The target was a transcriptional regulator from Nannocystis that contains an XRE-family helix-turn-helix domain. The sequence used may represent only one domain of the protein.

Target sequence: MSEELYDLAREQYERRYMAALAQRIRAIREERGLTQQSVARAAGIASDMVSRLENGHYTSPGLRTLLRIADGMGVPLALLLPDLPGPAASPESTLLALLNSIAQRAQPHELELLLDLAKVVIGRDRP

Starting binder, a 64-residue minibinder with two helices: SLDEAWERVENNRDNLKIAEIFARRAGEAGEEEDYRKLERIARELRRLLREAEEEYEREEAAAQ

The two are predicted to dock like this:
């Protein structure tokens, strides 16, 4: 089993986690009637960075930045943190999570390419 | 939309990484036919990734 597949699944989980965090930030901001500019000012970052964060395209905010965003919105940091299950430790569960994510997000042509890939890999293991 | 374009970029990156992992494994194992097949699939996925990246860049520019 390739460690690279585990790394890919972990990277995918991290992106999913940051996307869920971004959605929470947007939801809390909108519920409280705050603008992206006011949140950016409170966090000490540019307002286009708040937009990128809320869209899930700013994937590595520091903990201090998240604390300042939470303070600026009047909520504890814990409210920003989604309860998203982490990748499982076992190889089978990790690969299943990766496959499930692919199936949910793939266009038909992409699925066909991945099935072609699977056919090569599985045929390689045939007696 | 910008979100949809971003999702296509992320998905194509993951698909390409998977194909590259198995192509390298086939090459390291001396499985030349499998390597060639997997590299062809990776090449197609690289093209799809570049197309998705270009679409994202257009959507990002339009959002400014």
């Amino acid at each position: 089993m390739s460690e690279e597949l585990y790394d890919l699944a972990r990277e995918q989980y991290e992106r999913r986690y940051m996307a869920a965090l971004a959605q929470r930030i947007r939801a809390i901001r909108e519920e409280r009637g705050l603008t992206q500019q006011s949140v950016a000012r409170a966090a000490g970052i540019a307002s286009d960075m708040v937009s990128r964060l809320e869209n899930g395209h700013y994937t590595s905010p520091g903990l201090r930045t998240l604390l300042r965003i939470a303070d600026g919105m009047g909520v504890p940091l814990a409210l920003l943190l989604p309860d998203l299950p982490g990748p499982a430790a076992s190889p089978e569960s990790t690969l299943l999570a990766l496959l499930n994510s692919i199936a949910q997000r793939a266009q038909p042509h992409e699925l066909e390419l991945l099935l072609d890939l699977a056919k090569v890999v599985i045929g390689r293991d045939r007696p | 939309s910008l979100d949809e374009a971003w999702e296509r970029v992320e998905n194509n990156r993951d698909n390409l990484k998977i194909a590259e992992i198995f192509a390298r494994r086939a090459g390291e194992a001396g499985e030349e036919e499998d390597y060639r097949k997997l590299e062809r699939i990776a090449r197609e996925l690289r093209r799809l990734l570049r197309e998705a990246e270009e679409e994202y860049e257009r959507e990002e520019a339009a959002a400014q």

The site was mainly helical. It included a nonpolar surface formed by the target's Leu5, Leu8, Leu113, Leu114, Leu117, Val120 and Val121, charged residues such as Glu4, Arg15, Arg105 and Glu110, and His57 in a loop. All structures and binding changes described here were computed, and none was measured in the laboratory. A script chose the mutations, and each candidate was built on the running best and compared with it.

## Candidate 1: position 7

The first mutation changed the binder's glutamate 7 to tyrosine, at a first-helix position that only grazed the target's Arg105. It was predicted to leave binding as it was, and was not kept. The ring lay against Arg105, but the binder's Leu2 lost touch with the target's His57, perhaps offsetting any gain.

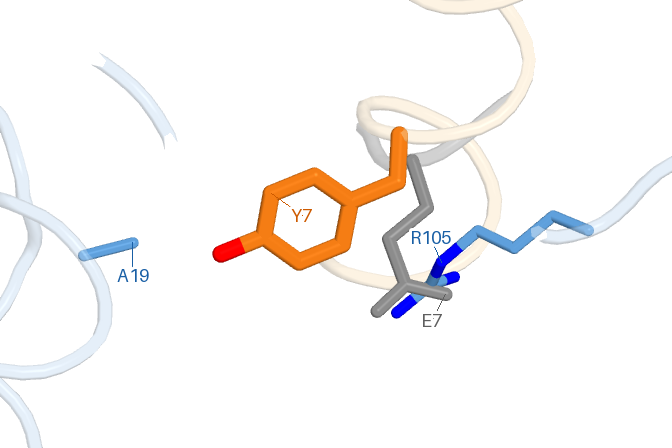
Glutamate 7 to tyrosine near the target's Ala19 and Arg105, with the old side chain gray, the new one orange and target residues blue. In every panel, a dashed line is a polar contact in that particular model; the text goes by what most predictions agree on, which may be fewer bonds.

## Candidate 2: positions 7, 14, 17 and 41

This candidate changed glutamate 7 to glutamine, aspartate 14 to glutamate, lysine 17 to glutamate and isoleucine 41 to lysine. Asp14 had formed a hydrogen bond to the target's Gln12 and a salt bridge to its Arg15, while Lys17 paired with its Glu11. Ile41, in the second helix, rested on the target's Asp116 and Leu117.

The set was expected to weaken the complex and was dropped. No reliable binding arrangement emerged. Reversing the charge opposite Glu11 or placing a charge beside Leu117 could have been costly, but neither was tested alone.

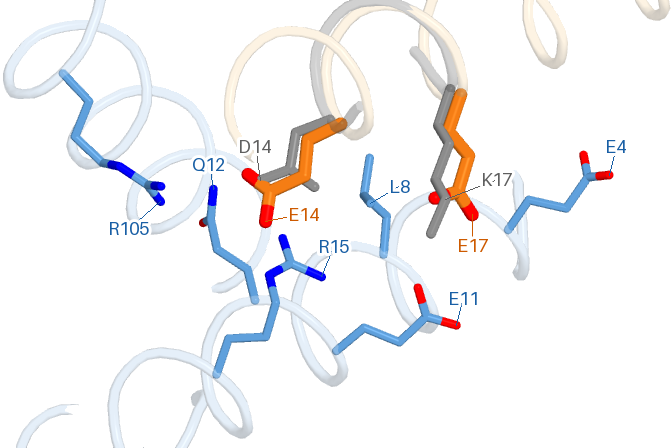
Aspartate 14 and lysine 17 to glutamate, overlaid on the earlier pose, near the target's Leu8, Glu11, Gln12 and Arg15.

## Candidate 3: position 34

Aspartate 34 to lysine reversed a charge in the binder's second helix, where the aspartate touched the target's Val120. With it in place, the binder appeared in the model to match the running best, which was retained. Lysine also touched Val120, suggesting that this contact did not depend on the sign of the charge.

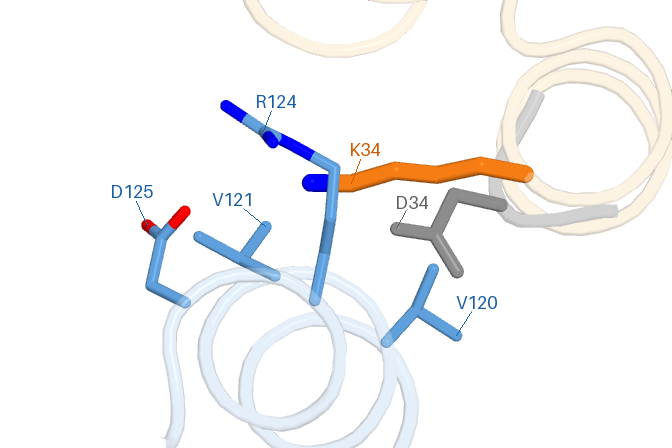
Aspartate 34 to lysine near the target's Val120, Val121, Arg124 and Asp125.

## Candidate 4: positions 11, 21, 24 and 56

The mutations were asparagine 11 to methionine, isoleucine 21 to leucine, arginine 24 to histidine and tyrosine 56 to histidine. On the target, Asn11 had contacted Arg105, Ile21 had met Glu4 and Leu5, Arg24 had paired with Glu4, and Tyr56 had hydrogen-bonded to His57.

Predicted affinity worsened, and the set was discarded. The model could not place this binder with confidence. Histidine is shorter than arginine and mostly neutral, so a lost salt bridge to Glu4 was one possible cause among several.

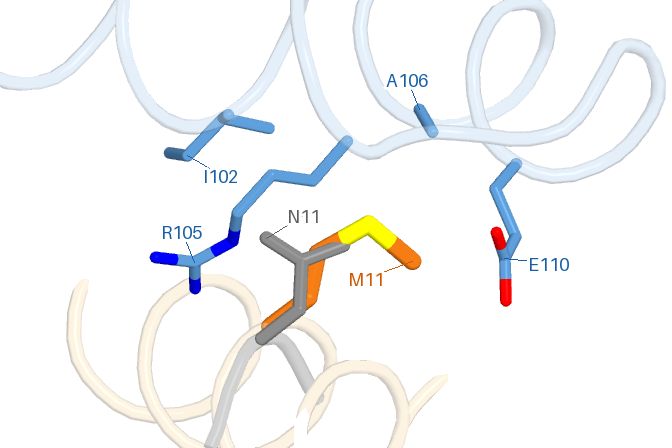
Asparagine 11 to methionine near the target's Ile102, Arg105 and Glu110.

## Candidate 5: positions 6, 8, 17 and 37

Here the binder received tryptophan 6 to tyrosine, arginine 8 to tyrosine, lysine 17 to phenylalanine and lysine 37 to valine. On the target, Trp6 had touched His57, Arg8 had brushed Gln107, Lys17 had met Leu8 and Glu11, and Lys37 had lain against Val120.

Together they yielded a looser predicted binder, with an uncertain pose, and were not kept. Like candidate 2, this set removed the charge that paired with Glu11, although the accompanying mutations left that explanation unproven.

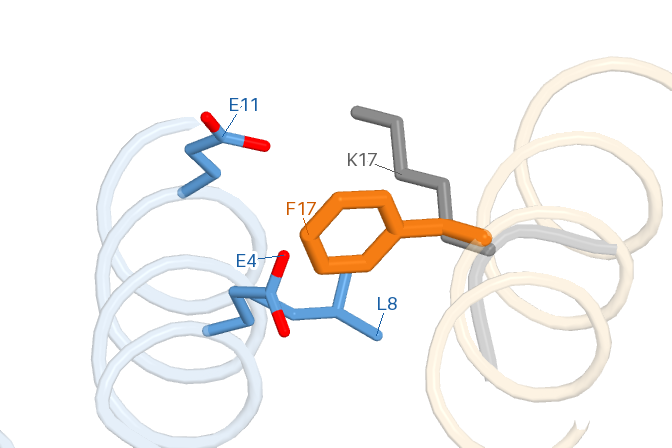
Lysine 17 to phenylalanine, overlaid on the earlier pose, near the target's Glu4, Leu8 and Glu11.

## Candidate 6: position 41

Isoleucine 41 to tryptophan enlarged the binder side chain resting on the target's Asp116 and Leu117. Relative to the running best, it weakened the computed association and was rejected. No dependable pose was obtained, but the bulky indole may have been too large for the space between the helices.

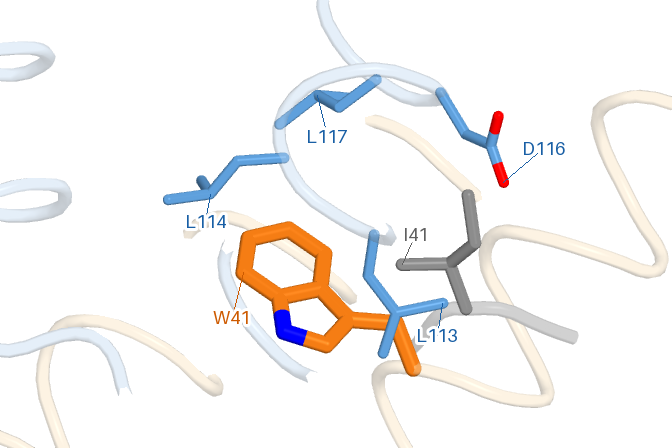
Isoleucine 41 to tryptophan near the target's Leu113, Asp116 and Leu117.

## Candidate 7: position 22

Phenylalanine 22 to leucine altered a first-helix residue that contacted the target's Leu5, Leu117 and Val121. The mutation was predicted to weaken binding, so phenylalanine stayed. The new contacts could not be assigned reliably. Leucine is also nonpolar, but probably lacked the reach and flat face needed to cover this patch.

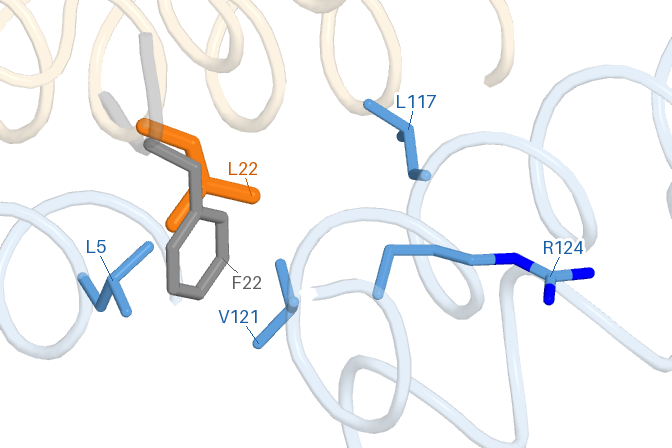
Phenylalanine 22 to leucine near the target's Leu5, Leu117 and Val121.

## Candidate 8: position 34

Aspartate 34 to isoleucine put a nonpolar residue at the binder's contact with the target's Val120. It was expected to weaken the complex and was set aside. The pose was uncertain, and contacts offered no explanation. Since both aspartate and lysine were tolerated, the position may have preferred a polar side chain to a branched, nonpolar one.

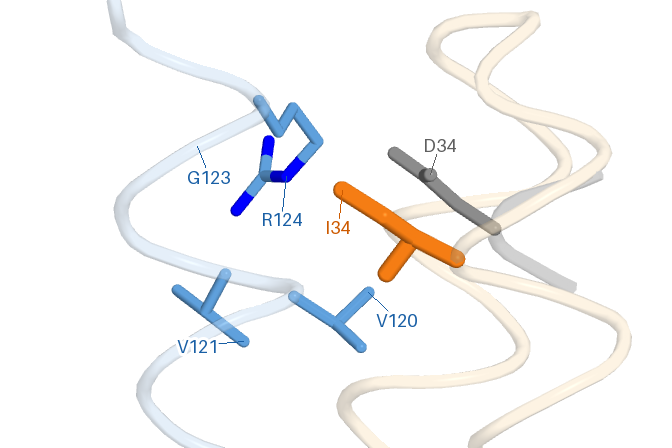
Aspartate 34 to isoleucine, overlaid on the earlier pose, near the target's Val120, Val121 and Arg124.

## Candidate 9: position 45

Leucine 45 to phenylalanine changed a second-helix residue that touched the target's Leu113. With this mutation, the binder was predicted to outbind the running best, and it took that place. The ring kept Leu113 and also reached the target's Glu110 and Leu114, probably filling space that leucine had left open. Elsewhere, the binder's Arg25 gained a salt bridge to the target's Glu4.

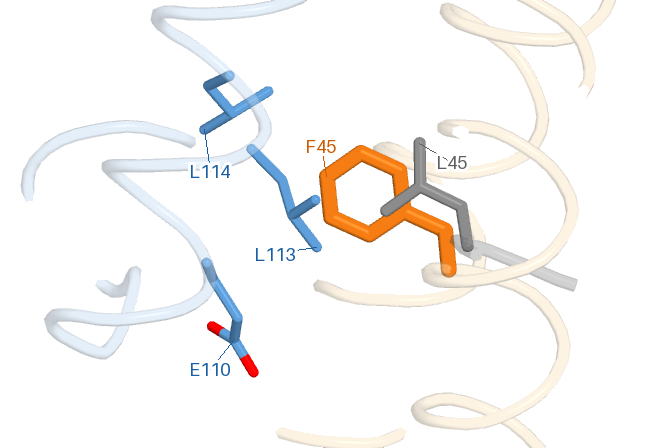
Leucine 45 to phenylalanine near the target's Glu110, Leu113 and Leu114.

## Candidate 10: position 7

Glutamate 7 to tyrosine was tried on the Phe45 binder, in which Glu7 had no consistent target contact. Predicted affinity was maintained, and the mutation was not adopted. Tyrosine again met the target's Arg105, while the binder's Leu2 left His57 and its Phe45 left Glu110. Contacts seemed to have been traded without net benefit.

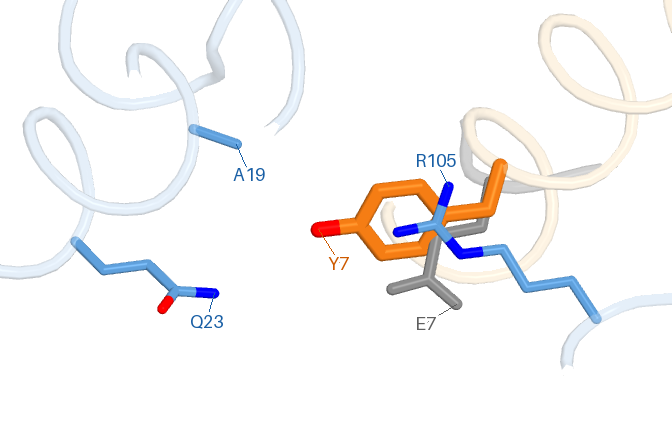
Glutamate 7 to tyrosine near the target's Ala19, Gln23 and Arg105.

## Candidate 11: positions 8, 12, 48 and 60

This set comprised arginine 8 to valine, asparagine 12 to aspartate, leucine 48 to lysine and glutamate 60 to asparagine. On the target, Arg8 had contacted Gln107, Asn12 had hydrogen-bonded to Glu110, Leu48 had rested on His109, and Glu60 had skimmed Arg52.

The result was a far looser predicted binder, with no trustworthy pose, and it was discarded. Aspartate would have replaced a hydrogen-bond donor with a negative charge facing Glu110, a plausible but unisolated cause.

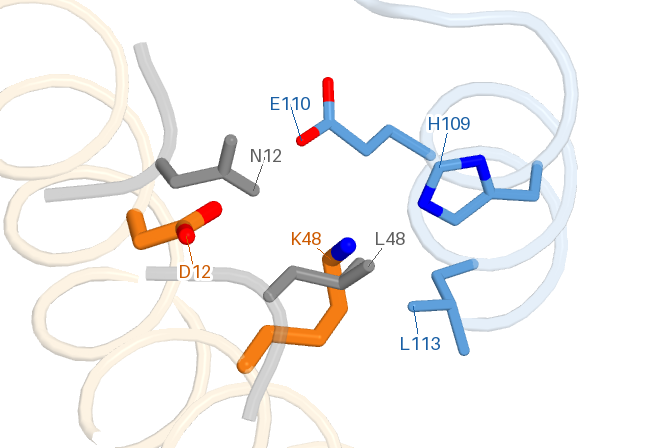
Leucine 48 to lysine and asparagine 12 to aspartate near the target's His109, Glu110 and Leu113.

## Candidate 12: position 22

Phenylalanine 22 to aspartate replaced the ring that, in the running best, lay against the target's Val121. It greatly weakened the computed association and was rejected. The binder could not be placed reliably. Aspartate probably both uncovered the nonpolar patch and brought a charge where water could poorly stabilize it, consistent with a larger loss than leucine had caused.

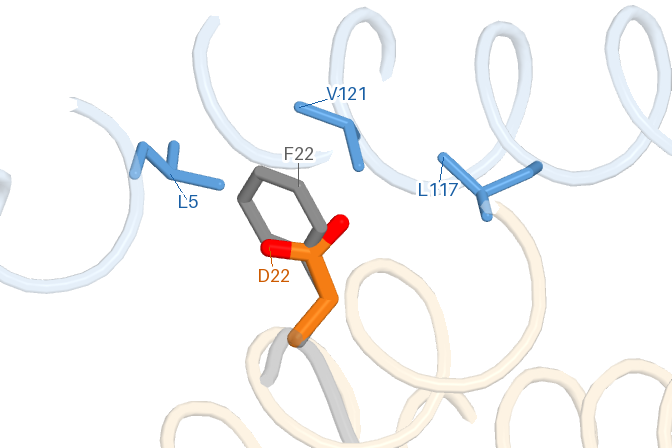
Phenylalanine 22 to aspartate near the target's Leu5, Leu117 and Val121.

## Candidate 13: position 12

Asparagine 12 to threonine changed the binder's hydrogen-bond partner for the target's Glu110. Predicted binding stayed about the same, and asparagine was retained. Threonine preserved the bond, although the binder's Ile18 lost contact with the target's Leu117. Either small, neutral donor apparently served here.

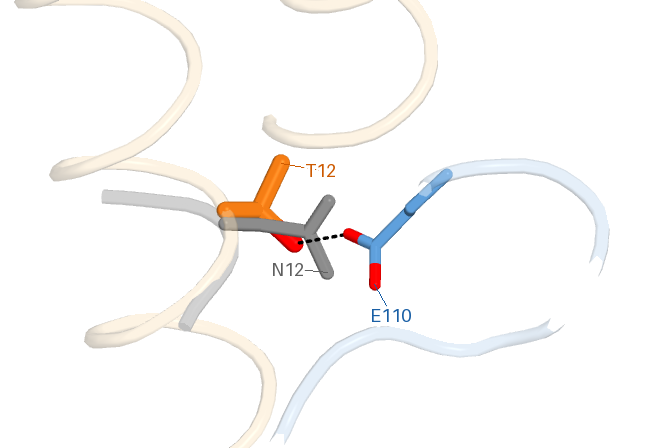
Asparagine 12 to threonine beside the target's Glu110.

## Candidate 14: position 10

Glutamate 10 to glutamine neutralized a binder residue that formed a salt bridge with the target's Arg15. It was expected to leave the complex essentially unchanged and was not carried forward. Glutamine stayed against Arg15 and hydrogen-bonded to it, which seemed an adequate substitute for the charge pair.

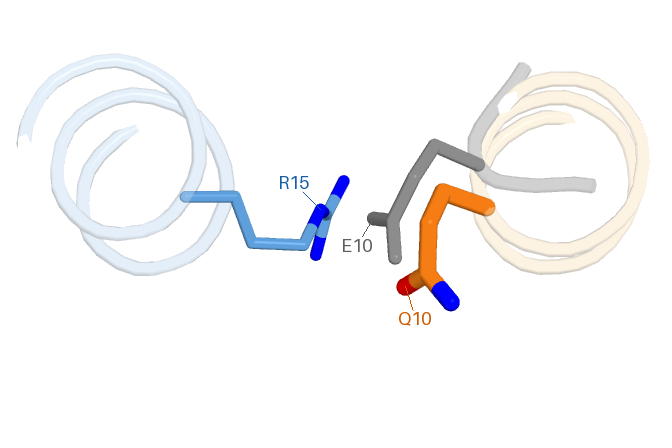
Glutamate 10 to glutamine beside the target's Arg15.

## Candidate 15: positions 6, 18, 25 and 56

The mutations were tryptophan 6 to tyrosine, isoleucine 18 to phenylalanine, arginine 25 to isoleucine and tyrosine 56 to serine. On the target, Trp6 and Tyr56 had contacted His57, Ile18 had touched Leu8 and Leu117, and Arg25 had bonded to Glu4 and the backbone of Met1.

In the model this binder appeared to match the running best, which remained in place. Tyr6 kept His57, and Phe18 extended its reach to the target's Leu5, Leu98, Ile102 and Leu114. Ile25 and Ser56 made no lasting contacts, so added nonpolar burial may have balanced lost polar bonds.

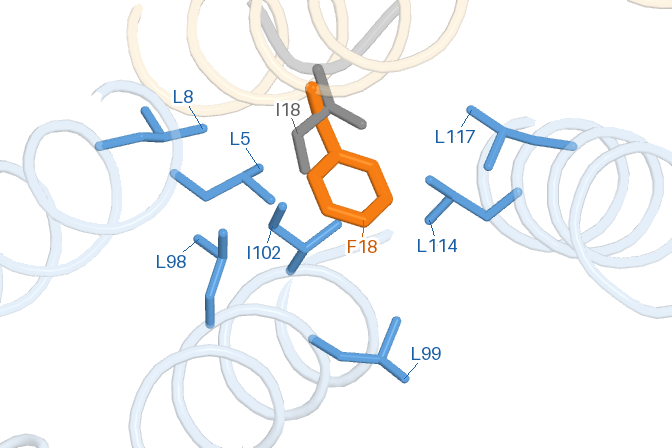
Isoleucine 18 to phenylalanine among the target's Leu5, Leu8, Leu98, Ile102, Leu114 and Leu117.

## Candidate 16: position 22

Phenylalanine 22 to tyrosine added a hydroxyl to the binder's ring beside the target's Val121. Predicted affinity was maintained, and phenylalanine was kept. Tyrosine touched both Val121 and Leu5, while the binder's Leu38 lost the target's Leu117. Alongside the leucine and aspartate results, this suggested that an aromatic ring was the important feature.

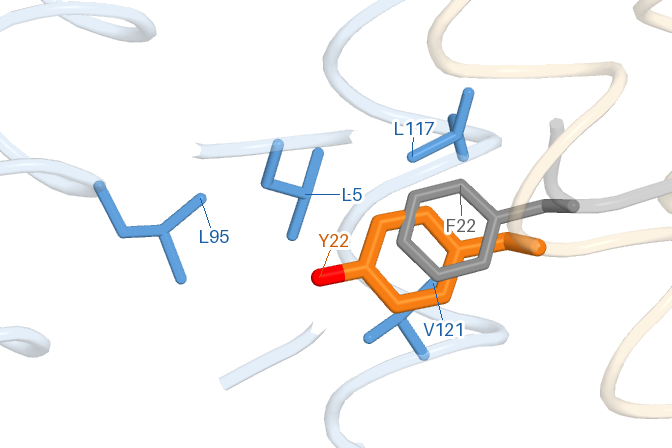
Phenylalanine 22 to tyrosine near the target's Leu5, Leu117 and Val121.

## Candidate 17: positions 12, 18, 21 and 25

This candidate combined asparagine 12 to glycine, isoleucine 18 to tyrosine, isoleucine 21 to methionine and arginine 25 to glutamate. On the target, Asn12 had bonded to Glu110, Ile18 had met Leu8 and Leu117, Ile21 had touched Glu4, and Arg25 had engaged Glu4 and Met1.

The combination yielded a much looser predicted binder of uncertain pose and was dropped. Glycine could have destabilized the helix and removed a donor, tyrosine could have buried a hydroxyl, and glutamate could have repelled Glu4. Their contributions could not be separated.

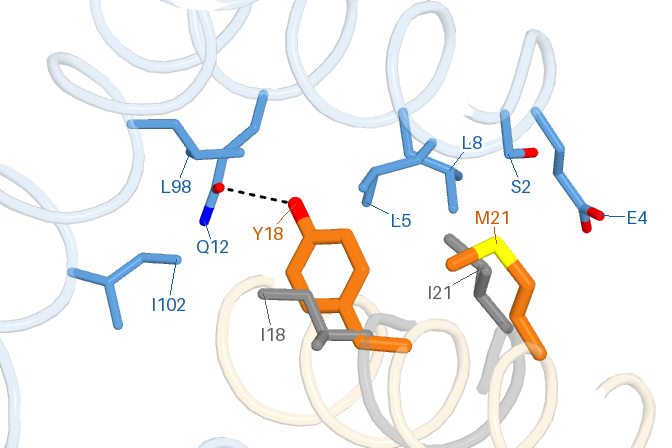
Isoleucine 18 to tyrosine and isoleucine 21 to methionine near the target's Glu4, Leu5, Leu8 and Ile102.

## Candidate 18: position 15

Asparagine 15 to methionine changed a first-helix residue that only lightly contacted the target's Ile102, Glu110 and Leu114. It strengthened the computed association and gave a new running best. Methionine settled against these same residues, its flexible, nonpolar chain probably suiting Ile102 and Leu114 better than an amide. The binder's Asn11 and Asp14 also reached Ile102, although its Leu2 and Trp6 left His57 and Asn11 lost a hydrogen bond to Arg105.

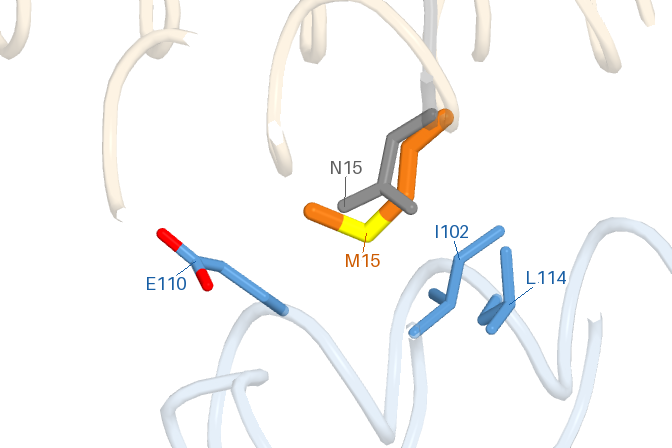
Asparagine 15 to methionine near the target's Ile102, Glu110 and Leu114.

## Candidate 19: positions 3, 10, 34 and 60

The mutations were aspartate 3 to glutamate, glutamate 10 to aspartate, aspartate 34 to lysine and glutamate 60 to tyrosine. Asp3 had paired with the target's Arg26 and Glu10 with its Arg15. Asp34 had touched the target's Val120, and Glu60 had no stable contact.

The set was predicted to strengthen binding and was carried forward. On the target, Glu3 kept Arg26 and added Gln23, Asp10 bridged Arg15 and Arg105, Tyr60 lay against Asn55 and His57, and Lys34 only brushed Val120 and Val121. The binder's Leu2 and Trp6 also found new contacts. Broader contact along the site's polar edge may have helped, but no single mutation could be credited.

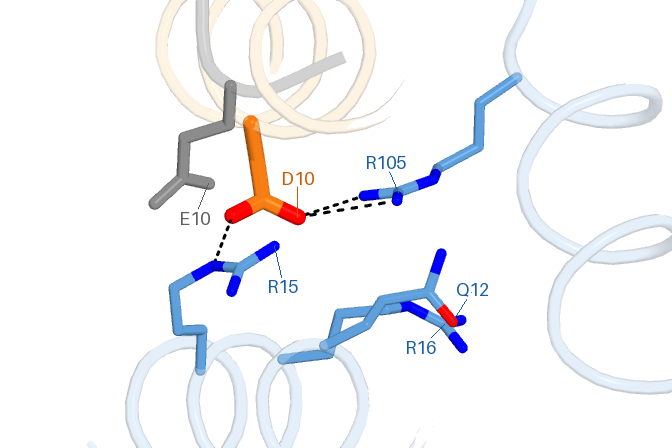
Glutamate 10 to aspartate near the target's Gln12, Arg15, Arg16 and Arg105.

## What the predictions favored

Candidate 19 was the best design overall, carrying Phe45, Met15, Glu3, Asp10, Lys34 and Tyr60. It had a confidently modelled interface and was predicted to bind far better than the starting binder.

Final binder: SLEEAWERVDNNRDMLKIAEIFARRAGEAGEEEKYRKLERIAREFRRLLREAEEEYEREYAAAQ

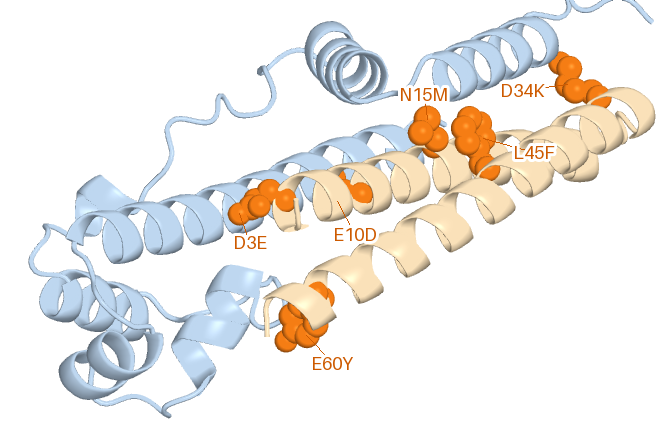
The whole final complex, with the target pale blue, the binder pale orange and side chains that differ from the start shown as orange spheres.

The predictions favored well-fitted nonpolar side chains at the center of the interface. The clearest evidence supported phenylalanine at binder position 45 against the target's Leu113 and Leu114, methionine at 15 against its Ile102, and an aromatic ring at 22 over its Leu5 and Val121. Position 41, beside the target's Leu117, suited isoleucine better than tryptophan.

Around that center, the favored design offered complementary polar groups. Binder position 12 supplied a neutral donor to the target's Glu110. Acidic residues at 3, 10 and 14 met the target's arginines, although glutamine also served at 10, and arginines at 24 and 25 met its Glu4.

The substitutions to avoid, on these predictions, were leucine or aspartate at binder position 22, tryptophan at 41 and isoleucine at 34. Negative charges facing the target's Glu4, Glu11 or Glu110 also appeared unfavorable, though that evidence came only from combined mutations.